# Antibody Fv variants against general stress protein CsbD

The target is general stress protein CsbD from Microvirga.

Target sequence: MPQIQDDHIFAGRNMREVQAKWDRLSMSDLAQIKTKAALIARVQEQYGLDREVAAQDVEIWNSDRHF

Starting Fv, numbered sequentially along each chain: VH: EVQLVESGGGLVQPGGSLRLSCAASGFTLSKSWMNWVRQAPGKGLEWVGEIENKKNGYTTHYAESVKGRFTISRDDSKNSLYLQMNSLKTEDTAVYYCARLLQTYYGSGLIRVGFDPWGQGTTVTVSS VL: DIVMTQTPLSLSVTPGQPASISCKSSQSLLNSYGLSLLNWVLQKPGQSPQRLIYEASKRYSGVPDRFSGSGSGTDFTLKISRVEAEDVGVYYCMQTYSLYTFGQGTKLEIK

This is the structural model for those sequences.
């Protein structure tokens, strides 16, 4: 059965670590996020954060991970 | 582009008052928690106090050494942070820095990450 | 009150050699999410403090990878794998678990 390959920004990373950081994002959500901007928007939505605050959260997490 | 610039330092006698300002640029001050940190001549860094953002009701926290004498306030419309210092003592002599708290979130929990940026500092000298 | 204790308070290093600075907290800095809330901050001569490490071991953007942090709970270490002249200054650990407390600082010099 053919599988559609995920092109999400976390491909090649430990998805448990990602979900531990953002526990309100389902594994399905994480698999569908294709850009940093999409991640920021999803974090903003699920955590009720202003965009600037959500962007800061994502950028801090990324600073040592470089995705 | 993100910058903090302190001003208002100077020479003041013990028992006097002084008001420091911190001008923010390149980010939205109203969404940030802000801090004051000081450094006495030849000494280490000492945290002075924190003011939370508008969403959290501008709640303040102070080091025991300054409680009741120092008051942090902000004017988000001017992108400015203030430190009112009253009943000054010689041991308050220091360079005063403002700093922005970087934050991260886990669930509804706020995590304090650290300070970035720091301002260049303004010098307060309390001497007779 | 969380007390932060640094050792050594002063360190003299030959250029190109490693340096190691210890920081101990009077209580655990490990939060409920498994993060150790410990920062390292550098103040170069005549300059404002600048960020280096957050959450014990994570580098801020732009920090060279010769800087590394380690430790968890109460015992933390900052290492510089190969000291350069620009690394001169005072290094502070700072806890962010309960408000903020700085260590006394460690002055790094080149000999």

Every structure and outcome here is a prediction, with no binding measurement behind it.

## CDR-H1 and the light-chain framework

Trial 1 changes heavy-chain phenylalanine 27 to arginine and is computed to be unfavorable against the starting baseline. Phe27 only grazes target Glu52, and the variant has no reliable pose. Placing a positive charge near an acidic residue is not enough here, perhaps because the aromatic ring helps support CDR-H1.

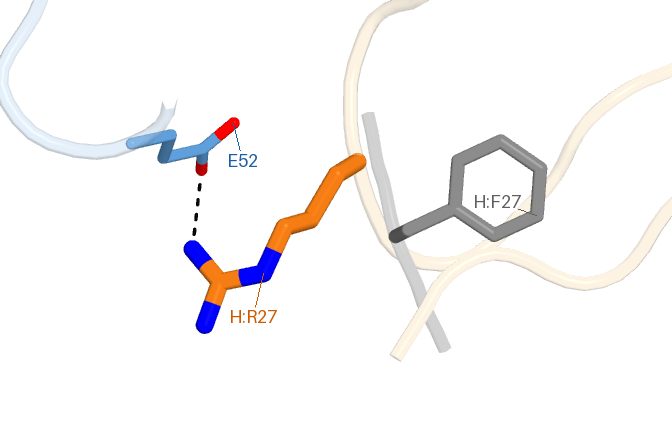
Heavy-chain phenylalanine 27 to arginine near target Glu52, with the old side chain gray, the new one orange and the target's residues blue. These views use one predicted model apiece and draw its polar contacts as dashes; the text follows the consensus of the predictions, so the two can differ.

In trial 2, light-chain tyrosine 54 to glycine is also computed to be unfavorable. This framework tyrosine rests against target Ile60 and hydrogen bonds to the Ile60 backbone and to Ser63. Glycine has neither ring nor hydroxyl, which plausibly explains why the variant cannot be placed with confidence.

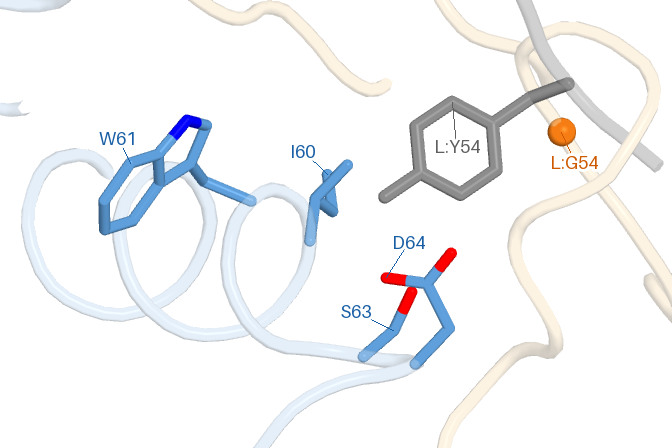
Light-chain tyrosine 54 to glycine, with target Ile60, Trp61, Ser63 and Asp64.

## CDR-H3 along target Lys21, Gln56 and Asp57

Heavy-chain glutamine 103 to histidine, in trial 3, gives an unfavorable computed result. Gln103 hydrogen bonds to target Gln56 through its backbone, which histidine could do in principle. The variant's pose is uncertain, and the contacts do not explain the decline.

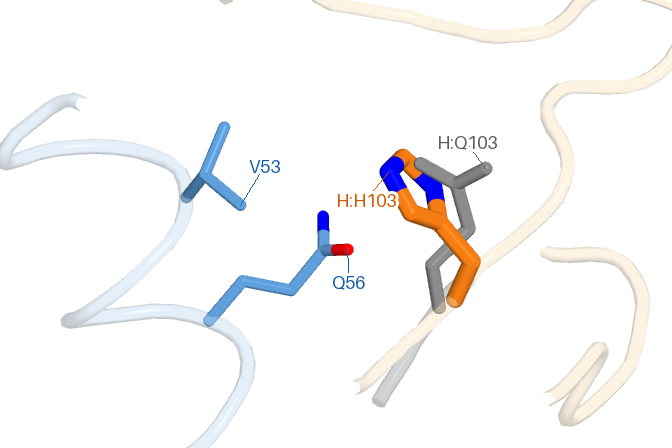
Heavy-chain glutamine 103 to histidine, overlaid on the earlier pose beside target Val53 and Gln56.

Trial 4 takes heavy-chain threonine 104 to arginine, a substitution computed to be unfavorable. Thr104 hydrogen bonds to target Lys21 and Asp57, whereas the arginine variant yields no dependable pose. A long, positive side chain may crowd a site suited to a small hydroxyl, and may also repel Lys21.

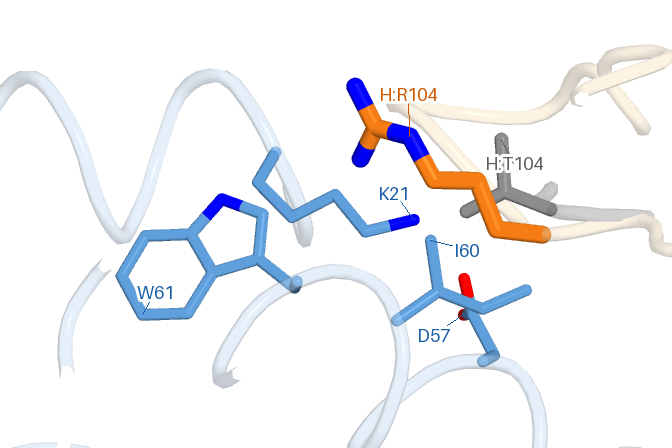
Heavy-chain threonine 104 to arginine, overlaid on the earlier pose with target Lys21, Asp57, Ile60 and Trp61.

Trial 5 combines heavy-chain arginine 100 to leucine with heavy-chain tyrosine 105 to arginine, and the pair is computed to be unfavorable. Arg100 scarcely reaches target Gln56, while Tyr105 lies against target Leu49 and hydrogen bonds through its backbone to Lys21 and Asp57. Losing the ring is a plausible cost, but the new pose is uncertain and the substitutions cannot be judged separately.

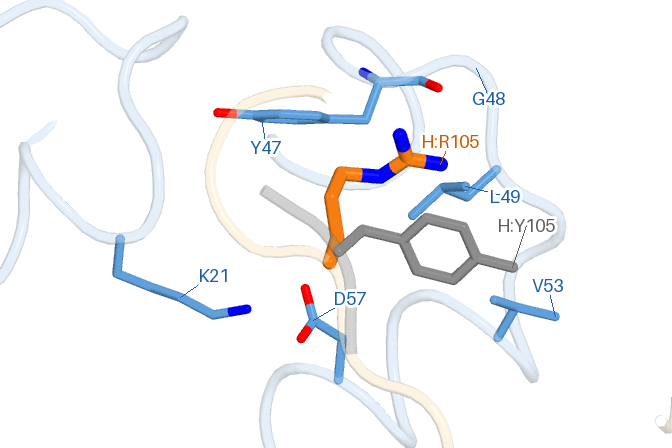
Heavy-chain tyrosine 105 to arginine, overlaid on the earlier pose with target Lys21, Tyr47, Gly48, Leu49, Val53 and Asp57.

## CDR-H1 at target Asp50 and Glu52

In trial 6, heavy-chain lysine 31 to asparagine is computed to be favorable and enters the baseline. Lys31 contacts target Asp50 and forms a salt bridge with it. Asn31 gives up that charge pair but hydrogen bonds to Asp50 and Glu52 and sits against Asp50 and Val53. The shorter, neutral amide appears to fit this acidic patch more closely than the flexible lysine.

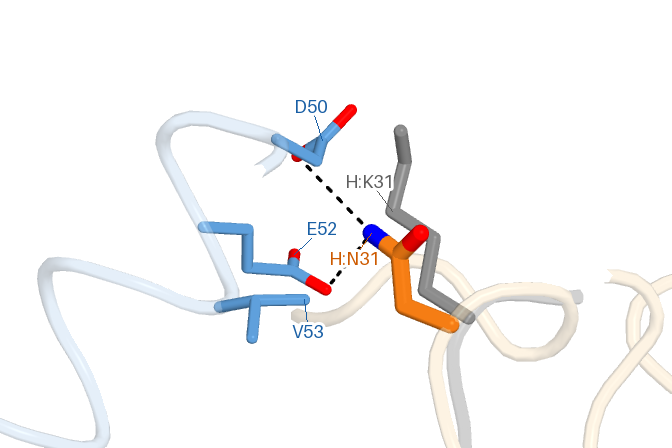
Heavy-chain lysine 31 to asparagine, with target Asp50, Glu52 and Val53.

## Across CDR-H3, CDR-L2 and CDR-H1

Trial 7, heavy-chain tyrosine 106 to aspartate, is computed to be strongly unfavorable. Tyr106 leans on target Lys21, and no trustworthy pose emerges with aspartate in its place. Although a carboxylate can pair with lysine, this site seems to prefer a broad ring, which can cover the lysine's hydrocarbon stem.

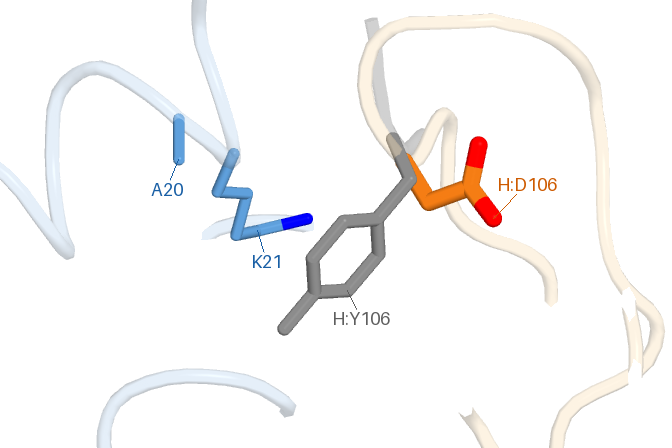
Heavy-chain tyrosine 106 to aspartate, overlaid on the earlier pose beside target Ala20 and Lys21.

The computed effect of light-chain serine 61 to leucine, in trial 8, is unfavorable. Both residues merely brush target Ser63. The larger hydrophobic side chain gains nothing visible, but the contacts do not show why it does worse.

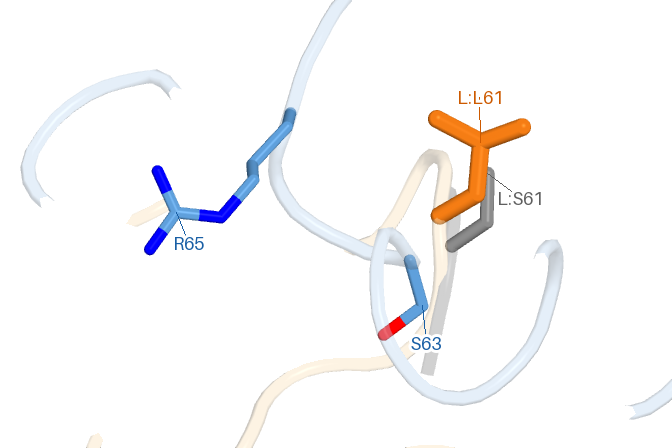
Light-chain serine 61 to leucine, with target Ser63 and Arg65.

Trial 9 changes heavy-chain leucine 29 to phenylalanine and is computed to be markedly unfavorable. Leu29 has no persistent target contact, yet the variant lacks a reliable pose. The effect is probably indirect: this position commonly points into the antibody, where a bulkier ring could displace CDR-H1.

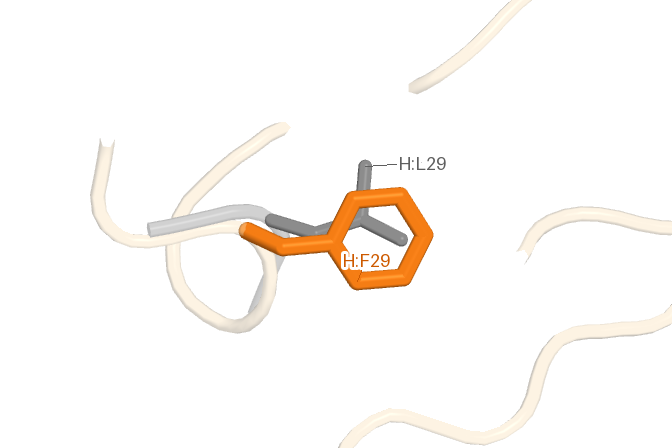
Heavy-chain leucine 29 to phenylalanine, with no target residue close enough to be drawn.

Trial 10 pairs heavy-chain threonine 28 to arginine with heavy-chain threonine 104 to lysine, for a strongly unfavorable computed outcome. Thr28 hydrogen bonds to target Glu52 through backbone and side chain, and Thr104 bonds to target Lys21 and Asp57. The variant cannot be positioned confidently. As in trial 4, a long cation at 104 may be a poor fit, though Arg28 could share the blame.

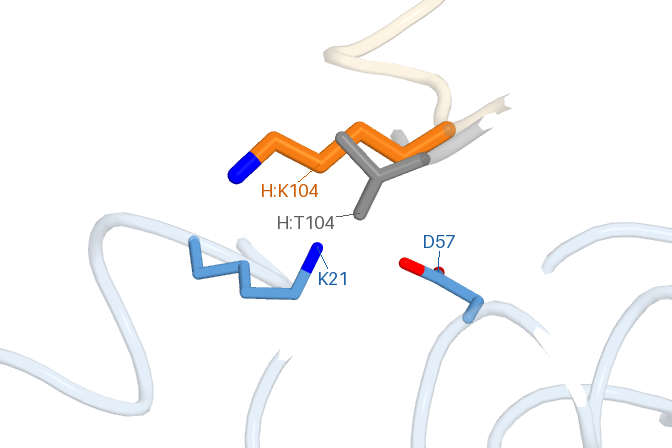
Heavy-chain threonine 104 to lysine, overlaid on the earlier pose with target Lys21 and Asp57.

## CDR-L2 at target Asp64 and Arg65

Light-chain lysine 58 to arginine is computed to be favorable in trial 11 and is carried forward. Lys58 simply rests against target Asp64. Arg58 keeps that contact, adds a salt bridge to Asp64 and lies against Arg65, while light-chain Arg59 also gains a salt bridge to Asp64. The broad guanidinium group seems to pair well enough with the carboxylate to outweigh the nearby like charge of Arg65.

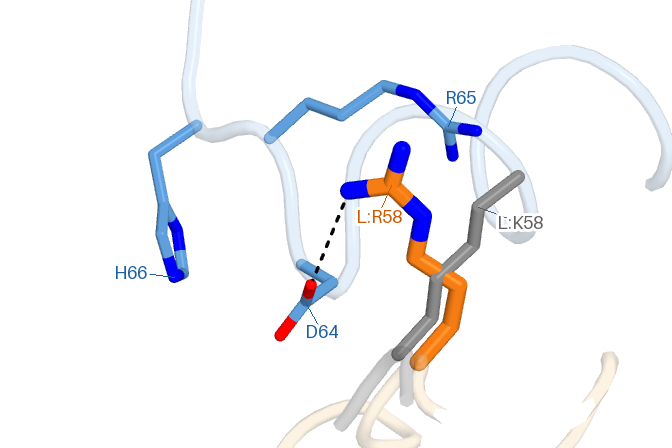
Light-chain lysine 58 to arginine, with target Asp64, Arg65 and His66.

## The CDR-H3 tip near target Lys21

Trial 12 makes two heavy-chain substitutions, threonine 104 to serine and glycine 107 to histidine; together they are computed to be favorable, and both join the baseline. Ser104 preserves the hydrogen bonds to target Lys21 and Asp57. Where Gly107 has a backbone-to-backbone bond with Lys21, His107 touches and hydrogen bonds to target Asp23, and its backbone bonds to Arg24.

Elsewhere, heavy-chain Lys55 gains a hydrogen bond to the target Gly48 backbone and light-chain Glu55 gains a salt bridge to target Arg65, while heavy-chain Val113 loses contact with target Ile60. An imidazole is a reasonable partner for aspartate, but this trial alone cannot assign the credit.

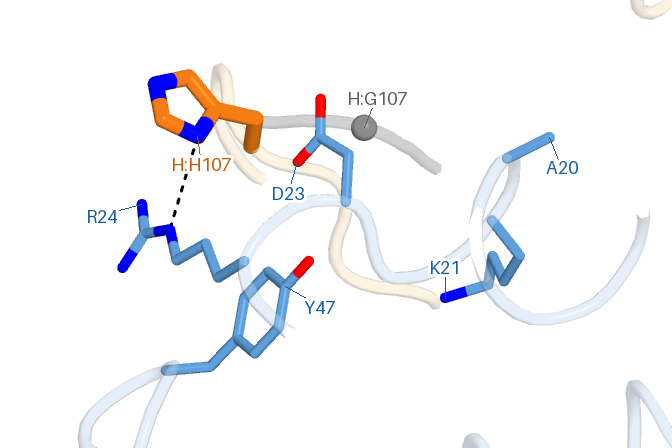
Heavy-chain glycine 107 to histidine, with target Ala20, Lys21, Asp23, Arg24 and Tyr47.

## The target helix from Glu52 to Ser63

In trial 13, light-chain tyrosine 60 to asparagine is computed to be unfavorable. Tyr60 makes only glancing contact with target Ser63, and Asn60 has no consistent contact, although heavy-chain Val113 returns to target Ile60. These small shifts leave the result largely unexplained.

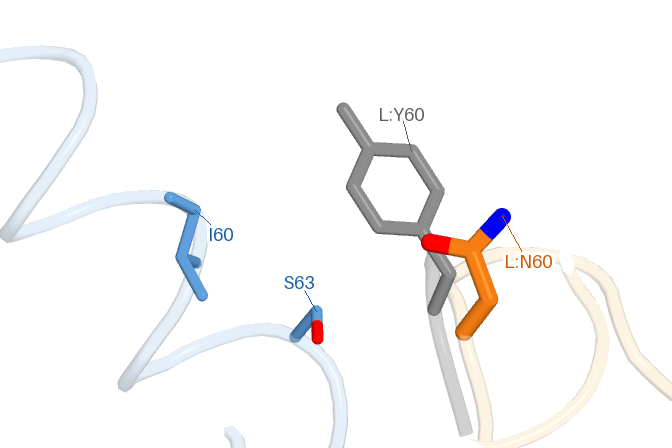
Light-chain tyrosine 60 to asparagine, with target Ile60 and Ser63.

Trial 14, heavy-chain serine 32 to tyrosine, is computed to be favorable and becomes the baseline. Ser32 has no lasting target contact, whereas Tyr32 hydrogen bonds to target Glu52 and lies across Glu52 and Gln56. Heavy-chain Thr28 loses its side-chain bond to Glu52, and light-chain Tyr60 settles against target Ile60. Tyrosine probably spans a gap that serine is too short to cross, adding a packing surface while keeping a hydroxyl.

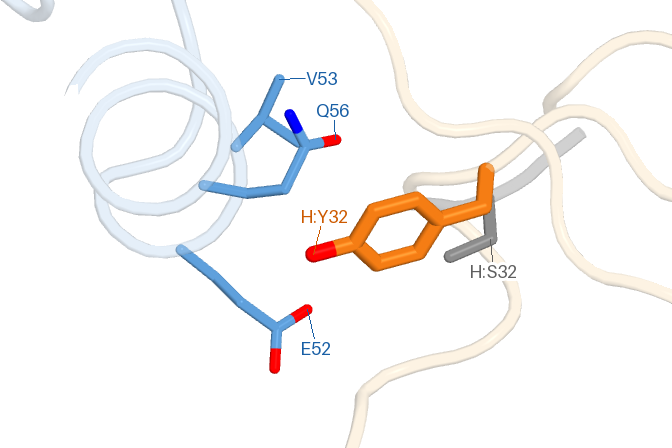
Heavy-chain serine 32 to tyrosine, with target Glu52, Val53 and Gln56.

## Central CDR-H3 and light-chain position 55

Changing heavy-chain glutamine 103 to leucine in trial 15 is computed to be unfavorable. The backbone hydrogen bond to target Gln56 survives. However, heavy-chain Tyr32 loses its bond to target Glu52 as heavy-chain Thr28 regains one, and light-chain Arg59 loses its backbone bond to target Asp64. Since histidine also fares worse here, the glutamine side chain may help indirectly, by holding the loops in position.

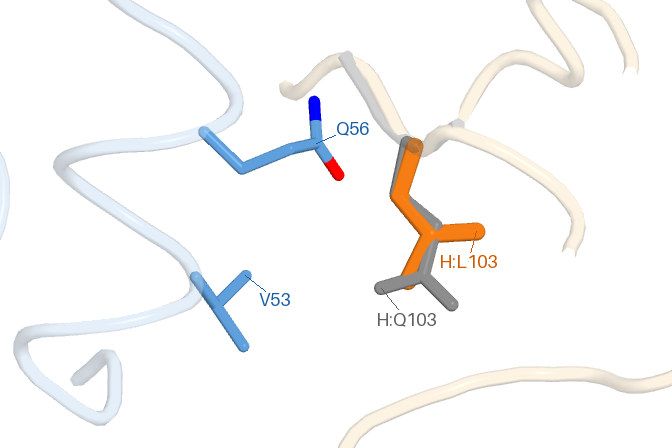
Heavy-chain glutamine 103 to leucine, with target Val53 and Gln56.

Trial 16 returns heavy-chain serine 104 to threonine and is computed to be about neutral, so the baseline keeps serine. Either residue hydrogen bonds to target Lys21 and Asp57, though with threonine, heavy-chain Tyr32 no longer rests on target Gln56. The small hydroxyl residues look interchangeable, which suggests that His107 accounts for the gain in trial 12.

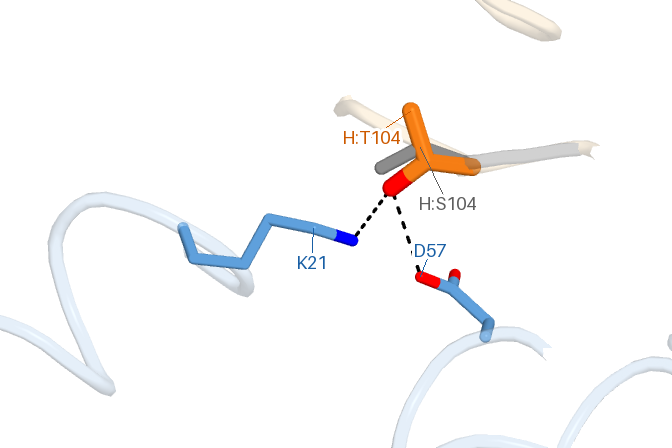
Heavy-chain serine 104 to threonine, with target Lys21 and Asp57.

For heavy-chain tyrosine 105 to isoleucine, in trial 17, the computed outcome is unfavorable. The backbone bonds to target Lys21 and Asp57 persist, but side-chain packing moves from Leu49 and Val53 to Tyr47 and Leu49. Heavy-chain His107 trades its bond to target Arg24 for bonds to the Ala20 and Lys21 backbones. Heavy-chain Tyr32 and Lys55 lose their respective contacts with target Gln56 and Gly48. The shorter, branched side chain apparently seats the heavy chain less well, so hydrophobicity alone seems insufficient.

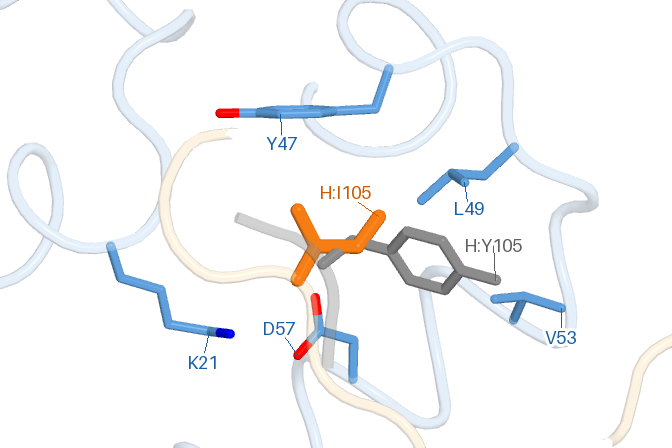
Heavy-chain tyrosine 105 to isoleucine, with target Lys21, Tyr47, Leu49, Val53 and Asp57.

Trial 18 combines heavy-chain tyrosine 106 to aspartate with light-chain glutamate 55 to aspartate and is computed to be strongly unfavorable. Asp106 only skims target Lys21 and Tyr47, in place of the ring's packing against Lys21, and the shorter Asp55 loses the salt bridge to target Arg65. Heavy-chain Tyr32 also loses its packing against target Gln56, heavy-chain His107 its bond to Arg24, and light-chain Arg58 its salt bridge to Asp64. Trial 7 suggests that Asp106 could cause much of the decline, leaving the separate cost of Asp55 unknown.

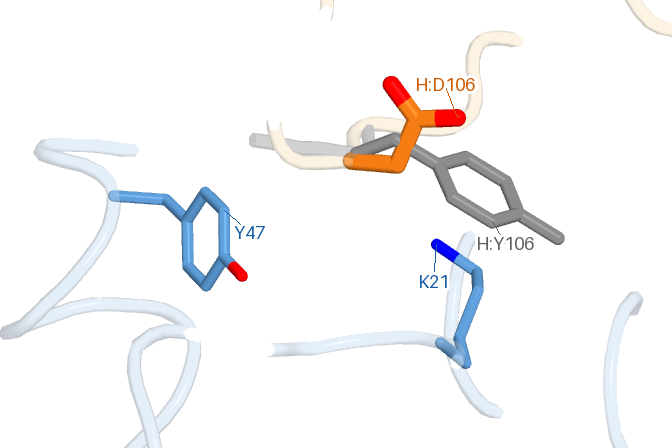
Heavy-chain tyrosine 106 to aspartate, with target Lys21 and Tyr47.

## The whole interface

The best design is the baseline set in trial 14. It carries heavy-chain Asn31, Tyr32, Ser104 and His107 with light-chain Arg58. It is computed to be far more favorable than the start, and its interface is predicted with confidence.

Its sequence: VH: EVQLVESGGGLVQPGGSLRLSCAASGFTLSNYWMNWVRQAPGKGLEWVGEIENKKNGYTTHYAESVKGRFTISRDDSKNSLYLQMNSLKTEDTAVYYCARLLQSYYHSGLIRVGFDPWGQGTTVTVSS VL: DIVMTQTPLSLSVTPGQPASISCKSSQSLLNSYGLSLLNWVLQKPGQSPQRLIYEASRRYSGVPDRFSGSGSGTDFTLKISRVEAEDVGVYYCMQTYSLYTFGQGTKLEIK

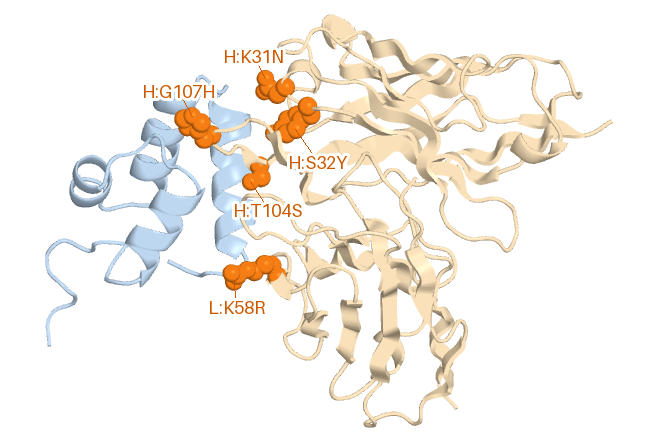
The whole final complex, with the target pale blue, the binder pale orange and the side chains that differ from the start as orange spheres.

## What CsbD wants from a binder

In heavy-chain CDR-H3, the predictions favor a small hydroxyl residue, serine or threonine, at 104 for target Lys21 and Asp57. They favor tyrosine at 105 against target Leu49 and Val53, tyrosine at 106 against Lys21, and probably histidine at 107 for Asp23. Heavy-chain Gln103 is preferred to both alternatives tried. Heavy-chain Leu102 covers target Gln56 and Ile60, but is untested.

Along the target from Asp50 to Gln56, the models prefer neutral side chains that both pack and hydrogen bond: heavy-chain Asn31 and Tyr32, beside the backbone of heavy-chain Thr28. Farther along, they favor light-chain Tyr54 and Tyr60 around target Ile60, and light-chain Arg58 at target Asp64. In the final model, Arg58 also forms a salt bridge to target Glu17, and light-chain Arg59 and Glu55 pair with target Asp64 and Arg65, respectively.

The predictions argue against replacing the interface tyrosines, especially with aspartate at heavy-chain 106, and against a long cation at heavy-chain 104. They also favor keeping heavy-chain Phe27 and Leu29 and light-chain Ser61, despite little or no target contact. Above all, a nearby opposite charge is not reason enough for a substitution, since the favored side chains appear to match their sites in length and shape as well.